An aspartate sits among small and hydrophobic side chains on a largely helical face of the target, the EthD domain-containing protein from Mesorhizobium sp. 131-2-1. A 122-residue nanobody was modelled against this face. All structures and binding changes were computed predictions, not measurements.

Target sequence: MAKMLVIYKTPADPEAFDRHYFEVHVPLAKKLPGLRRYDISRRPIIKRSAGEMPYLVGTLYFDSLADMQSAFATEIGIACAADRRILAPGDDDLTMLLFDVDEV

Starting nanobody, numbered sequentially rather than by an antibody scheme: QVQLQESGGGLVQAGGSLRLSCAVSGSTGSAFRDGWYRQAPGKQREFVASIYRNVITIYRDSVKGRFTISRDNAKNTVYLQMNSLKPEDTAVYYCNALFLVSGDGERVLEYWGQGTQVTVSS

Predicted structure:
Amino acid sequence: MAKMLVIYKTPADPEAFDRHYFEVHVPLAKKLPGLRRYDISRRPIIKRSAGEMPYLVGTLYFDSLADMQSAFATEIGIACAADRRILAPGDDDLTMLLFDVDEV
Amino acid sequence: QVQLQESGGGLVQAGGSLRLSCAVSGSTGSAFRDGWYRQAPGKQREFVASIYRNVITIYRDSVKGRFTISRDNAKNTVYLQMNSLKPEDTAVYYCNALFLVSGDGERVLEYWGQGTQVTVSS
Repeated sequence: MAKMLVIYKTPADPEAFDRHYFEVHVPLAKKLPGLRRYDISRRPIIKRSAGEMPYLVGTLYFDSLADMQSAFATEIGIACAADRRILAPGDDDLTMLLFDVDEV
Repeated sequence: QVQLQESGGGLVQAGGSLRLSCAVSGSTGSAFRDGWYRQAPGKQREFVASIYRNVITIYRDSVKGRFTISRDNAKNTVYLQMNSLKPEDTAVYYCNALFLVSGDGERVLEYWGQGTQVTVSS
């Protein structure tokens, strides 16, 4: 199993972000080939470390990193990437982490 | 310079139809995504519909089955066919275009039109 973790900073307009995220981004991302699960953080997020408070954490689940990379190479994957740039215009507006998962 | 110009707005009775057009000029190709948004007085701008390279369409739930987005690549023009119009559809409608700077979608340029008024009378 592999995960894509997307951590958004507080946007300039949180209400506009939420509308676009749920009306456009989520329906688009649900079309990704090989996507097994998609969930998001519920507010409030409890942060137990120093640093900037995240606004929204999204997690997308795939069977493998290879399947995830294949999905994001498709037209739907390119569309999702372009739409993330609308949600997070600056390079520092989000953090994305892609990794395989082991249960310990 | 990429420019977007909306047309086709106007006054229509509830239950009627309108077709909005968005002519795109000043680009060397078609946008990756074209979209329509709307803003009623005293409300925030809201998403209506989008189309990605004539393949993927996304609609706001309240317009599904009533509105259809389409694109004519030869004319570089995007359309919004609005059927079964309701007074709550009254708004200024804006078209939006997104162009890829990078092929992976990680860099984009976004352009907006100036808007066209749609008024639906009861």

In the starting model, that aspartate, target Asp83, formed a salt bridge with binder Arg33 in CDR1. CDR2 covered target Pro27, Leu28 and Glu75, while CDR3 ran from target Ile78 to Ile86.

In trial 1, the binder bearing F32L and E106W was predicted to underperform the starting design by a wide margin. Binder Phe32 had rested against target Ile78, Ala79 and Ala82, while Glu106 in CDR3 had made a salt bridge with target Arg84 and a backbone hydrogen bond to Arg85. Tryptophan cannot supply that charge pairing, but the variant could not be placed reliably, and the two effects were not separable.

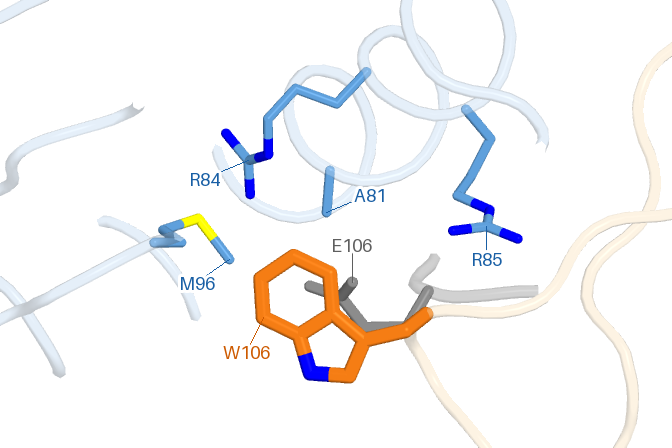
E106W near target Arg84 and Arg85, with the old side chain gray, the new one orange and target residues blue. The close-ups each come from a single predicted structure, whose polar contacts are dashed; a bond that most other predictions lack is treated as absent in the text.

With L100N in trial 2, computed binding came out weaker than for the starting design. Leu100 in CDR3 had leaned on target Ile78, which asparagine only grazed. A polar amide was probably a poor partner for that hydrocarbon side chain.

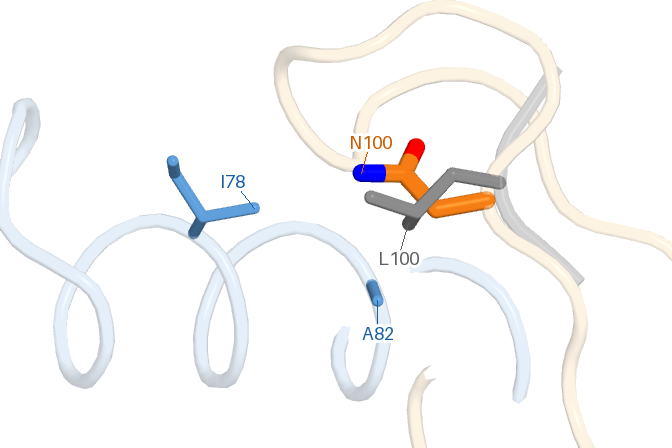
L100N beside target Ile78 and Ala82.

Trial 3, D104F, gave a predicted loss of affinity. Asp104 in CDR3 had only brushed target Ile78 and Ala81, and phenylalanine found no lasting partner. Binder Tyr52 gained a hydrogen bond to target Asp83, but binder Leu100, Gly105 and Glu106 lost their respective links to target Ile78, Ala82 and Arg84, suggesting that the loop had shifted.

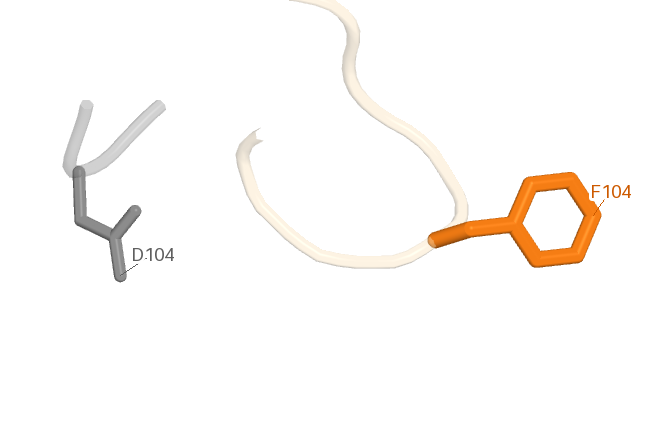
D104F, with the old binder laid onto the new pose.

Trial 4 gave reason to expect that Y52F made binding much weaker. Tyr52 in CDR2 had sat against target Leu28 and Ala79, and without its hydroxyl no dependable pose emerged. That group may serve a polar role near target Asp83, although the starting model showed no steady hydrogen bond between them.

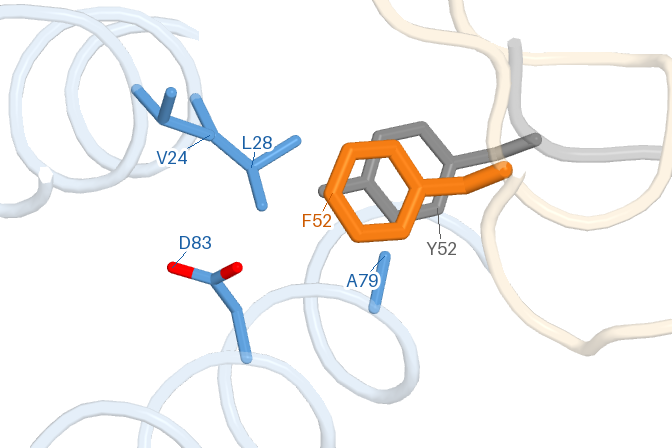
Y52F among target Val24, Leu28, Ala79 and Asp83.

Following D104M in trial 5, the binder was expected to hold the target less tightly. Methionine made no stable contact, and binder Phe32 came away from target Ile78 and Ala79. New contacts from binder Tyr52 to target Asp83 and binder Ile56 to target Glu75 apparently did not compensate.

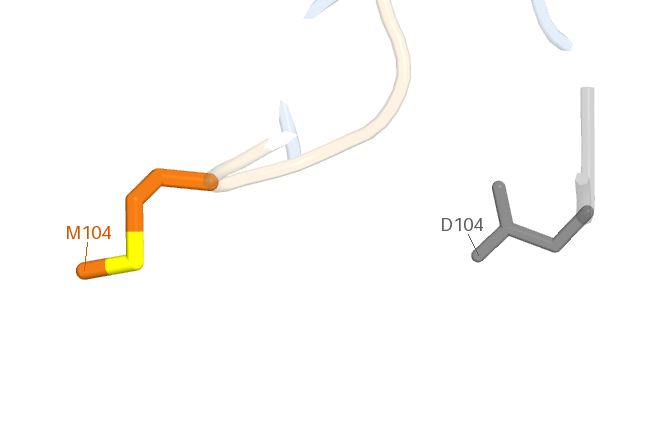
D104M, with the old binder superimposed on the new pose.

Introduced alone in trial 6, F32L was a neutral change for predicted binding and was not kept. Leucine gave up the ring's packing and just skimmed target Ala82 and Arg85. Gains elsewhere may have offset this, as binder Arg33 met target Ile86 and binder Tyr52 engaged target Asp83. The result pointed to E106W, alone or in combination, as the problem in trial 1.

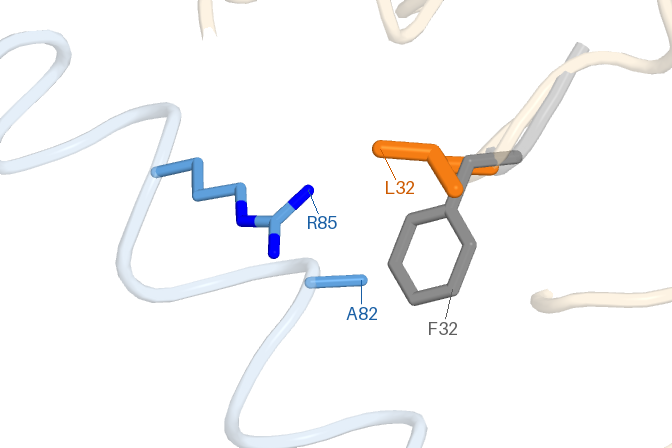
F32L near target Ala82 and Arg85, with the old binder laid onto the new pose.

In trial 7, the binder bearing D104W underperformed the starting design in the predictions. Tryptophan found no steady partner, and CDR3 lost the same links as with phenylalanine. Three larger hydrophobic replacements had now fared worse, suggesting that binder Asp104 helped shape the loop or suited a solvent-facing position.

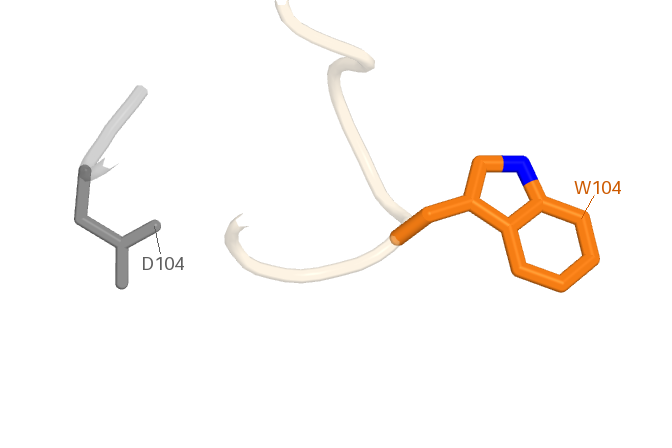
D104W, with the old binder overlaid on the new pose.

Trial 8 paired Y52F with R53K, and binding was expected to be far weaker. Arg53 in CDR2 had lain against target Glu75 and formed a salt bridge with it. Lysine kept the charge, but the complex could not be modelled with confidence. Since Y52F alone had done likewise, little could be learned about the lysine.

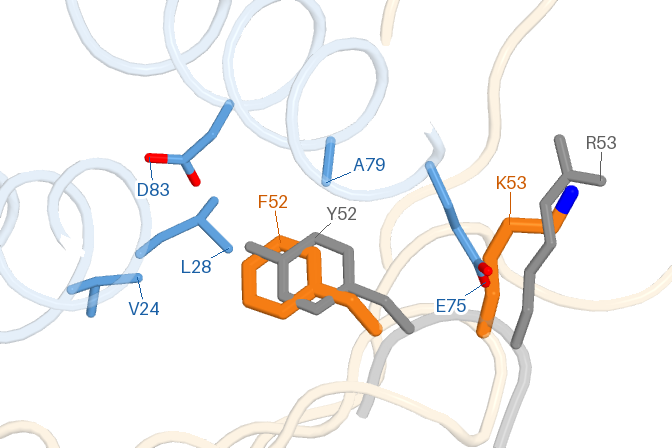
Y52F and R53K with target Leu28, Glu75, Ala79 and Asp83.

Following I58L in trial 9, the binder was predicted to bind more tightly. This CDR2 residue touched target Pro27 and Leu28 both before and after, so the contacts did not explain the gain, though leucine's different branching may have fitted the hydrophobic patch better. The variant became the best design so far.

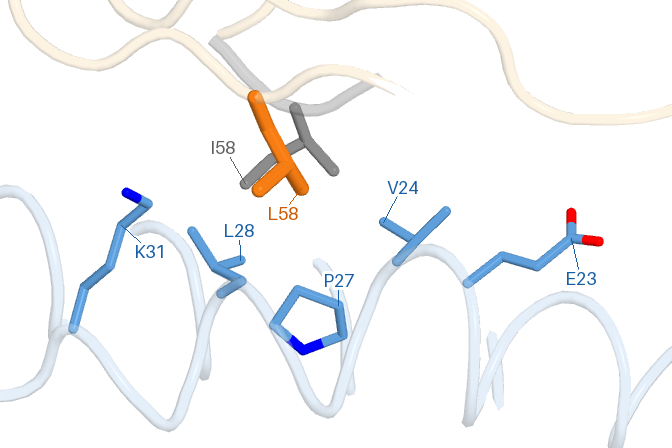
I58L facing target Val24, Pro27, Leu28 and Lys31.

Introduced into that design in trial 10, F32M was a setback for predicted binding. Methionine retained target Ile78 and Ala79 but not Ala82, and CDR3 lost links to target Ile78, Ala82 and Arg84. The flexible side chain may have supported the neighbouring loop less well than the ring had.

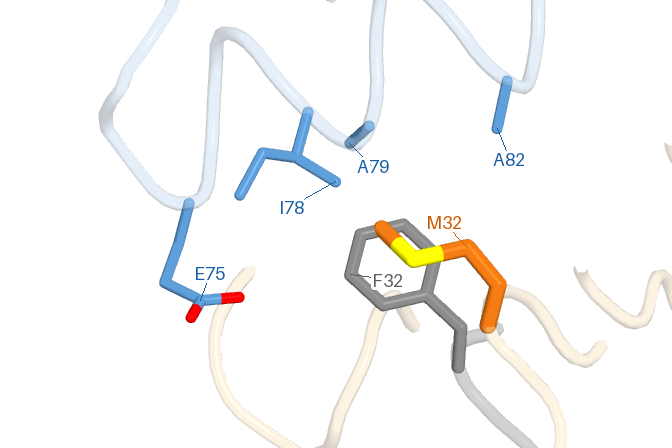
F32M beside target Ile78, Ala79 and Ala82.

In trial 11, the binder bearing N54D was predicted to perform like the best design so far and was set aside. Neither asparagine nor aspartate at this CDR2 position held a target contact, consistent with the added charge mattering little.

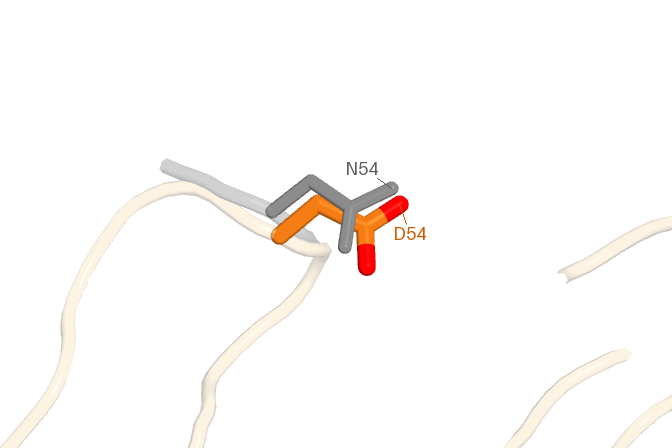
N54D, with no target residue close enough to draw.

With F32V and E106D in trial 12, modelled binding came out weaker. The small valine only grazed target Ala82, while the shorter acid paired with target Arg85 instead of Arg84. Binder Leu100 lost target Ile78, and binder Gly105 and Val108 lost their links to target Ala82. Either substitution could have been responsible.

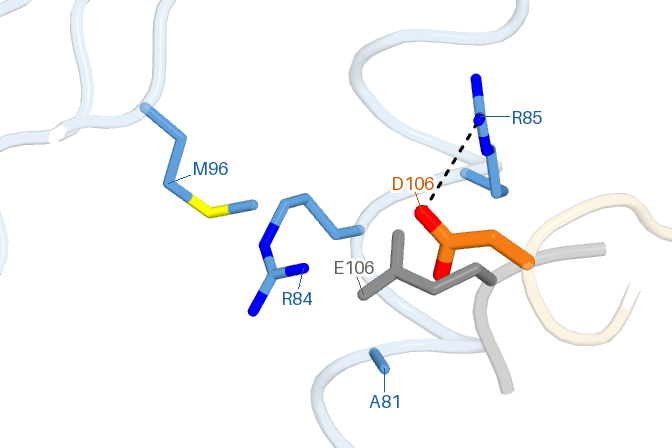
E106D near target Arg84 and Arg85.

Trial 13 combined N54D, L100E and E106D, for a predicted loss of affinity. Binder Asp54 made no steady contact, and binder Asp106 held target Arg85 through a salt bridge and a backbone hydrogen bond. Glutamate at binder position 100 gave up target Ile78. This echoed L100N and made L100E a plausible cause, though it was not isolated.

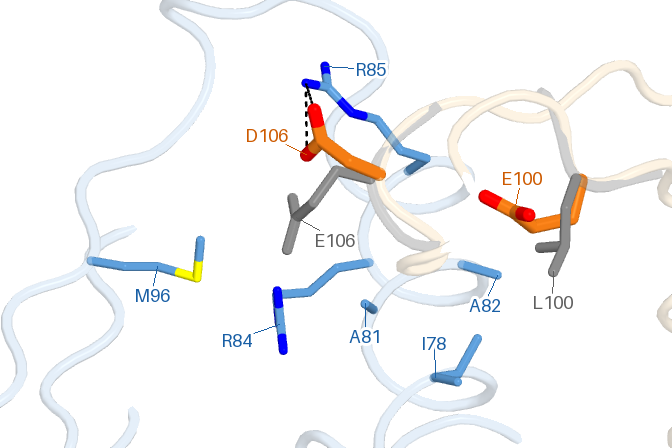
E106D and L100E with target Ile78, Ala82, Arg84 and Arg85.

Trial 14 gave grounds to expect that Y52R made binding far weaker. The ring that had met target Leu28 and Ala79 became a flexible, charged chain, and no reliable pose was found. Together with Y52F, this suggested that both the ring and its hydroxyl mattered.

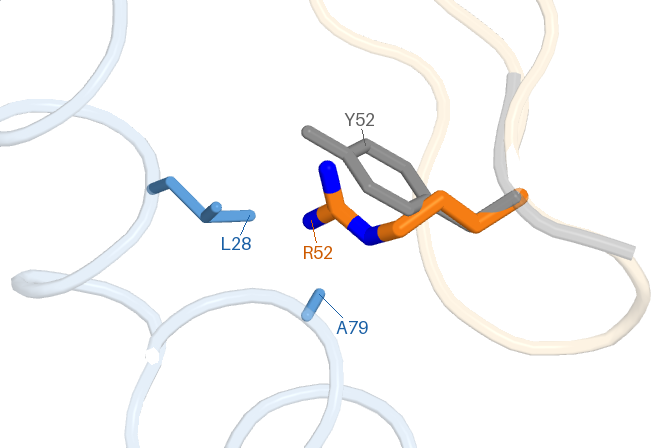
Y52R near target Leu28 and Ala79, with the variant laid onto the earlier design's pose.

Following D34M, N54D and E106D in trial 15, the binder was expected to bind more tightly. Binder positions 34, in CDR1, and 54 had no steady target contact before or after. Binder Asp106 kept the backbone hydrogen bond and moved the salt bridge from target Arg84 to Arg85, while binder Val108 lost its packing there. Methionine may have acted within the nanobody, but no substitution could be credited alone. All three were carried forward.

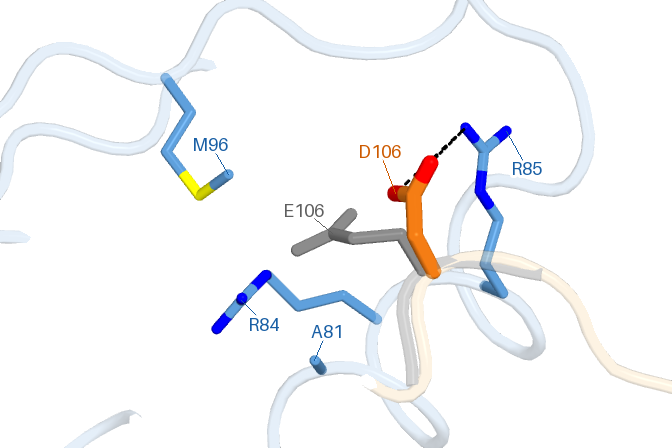
E106D among target Ala81, Arg84, Arg85 and Met96.

Introduced together in trial 16, F32V and F99Y were a large setback for predicted binding. Valine touched target Ala82 in place of Ile78 and Ala79, and position 99 in CDR3 had no stable contact with either ring. Binder Leu100 also lost target Ile78, and binder Ile56 and Leu58 lost target Lys31. Uncovering Ile78 may have contributed.

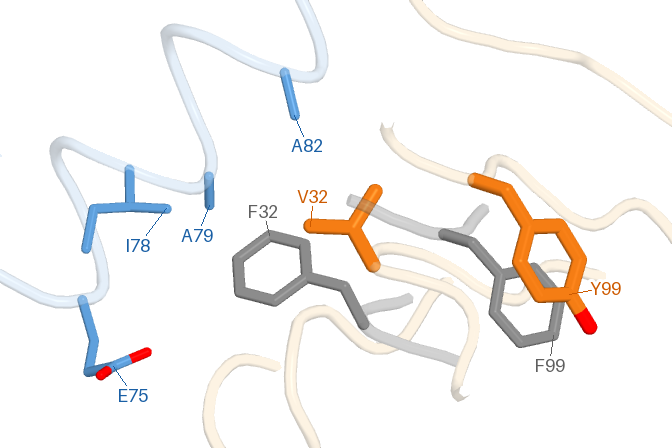
F32V and F99Y with target Ile78, Ala79 and Ala82.

In trial 17, the binder bearing V55G and G103P was predicted to outperform the best design so far, and replaced it. Position 55 in CDR2 still had no steady partner, and Pro103 in CDR3 brushed target Ile78 as glycine had. Binder Val108 regained target Arg85, and binder Asp54 took over from Ile56 against target Glu75 despite the like charges. Glycine frees a backbone and proline restrains it, so either substitution may have helped through loop shape.

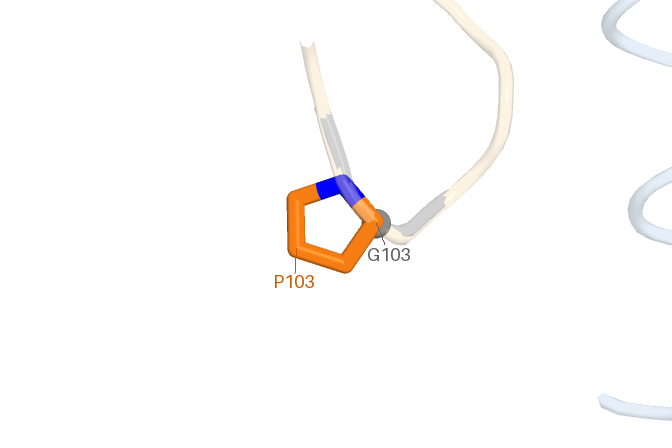
G103P, with no target residue near enough to draw.

With F32V, F99Y and V101L in trial 18, computed binding came out about equal to the best design so far, which was retained. Valine kept target Ala79 but lost Ile78, and neither CDR3 position made steady contact before or after. Binder Phe47 gained target Glu23, binder Leu98 gained target Ala82, and the like-charge approach to target Glu75 disappeared. V101L or the loop substitutions from trial 17 may explain the contrast with trial 16.

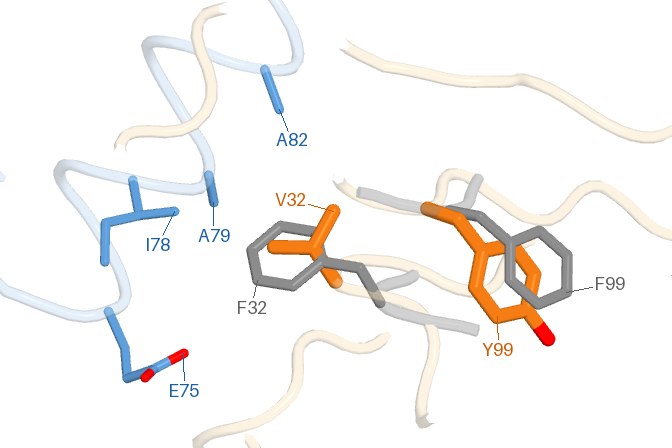
F32V and F99Y with target Glu75, Ile78, Ala79 and Ala82.

The overall best design came from trial 17 and carried D34M, N54D, V55G, I58L, G103P and E106D. It had a confidently modelled interface and was predicted to bind far better than the start.

Final sequence: QVQLQESGGGLVQAGGSLRLSCAVSGSTGSAFRMGWYRQAPGKQREFVASIYRDGITLYRDSVKGRFTISRDNAKNTVYLQMNSLKPEDTAVYYCNALFLVSPDGDRVLEYWGQGTQVTVSS

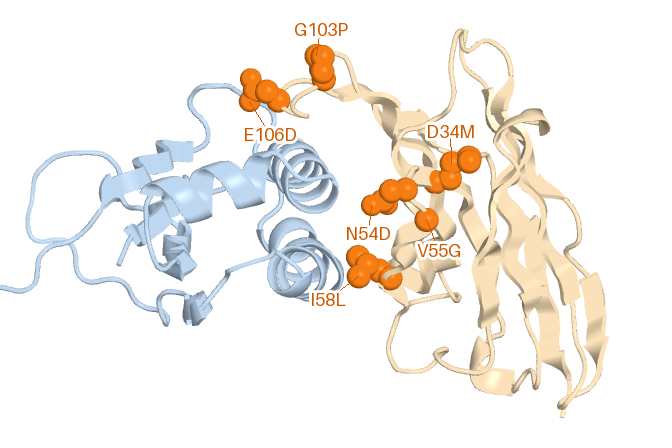
The final complex, with the target pale blue, the binder pale orange and side chains that differ from the start as orange spheres.

Overall, the predictions favored a binder that covered the target's hydrophobic helical surface and paired with nearby charges. That meant tyrosine at binder position 52 against target Leu28 and Ala79, leucine at 58 against target Pro27 and Leu28, and leucine at 100 against target Ile78. Phenylalanine at 32 was never bettered, although leucine and valine were each tolerated in one setting. The best design joined binder Asp106 to target Arg85 and binder Gly105 to the backbone of target Ala82. Binder Arg33, Arg53, Arg60 and Arg107 paired with target Asp83, Glu75, Glu23 and Asp91, respectively, though none was tested alone. The predictions disfavored phenylalanine or arginine at binder position 52, polar or acidic side chains at 100, large hydrophobic ones at 104 and, less certainly, tryptophan at 106.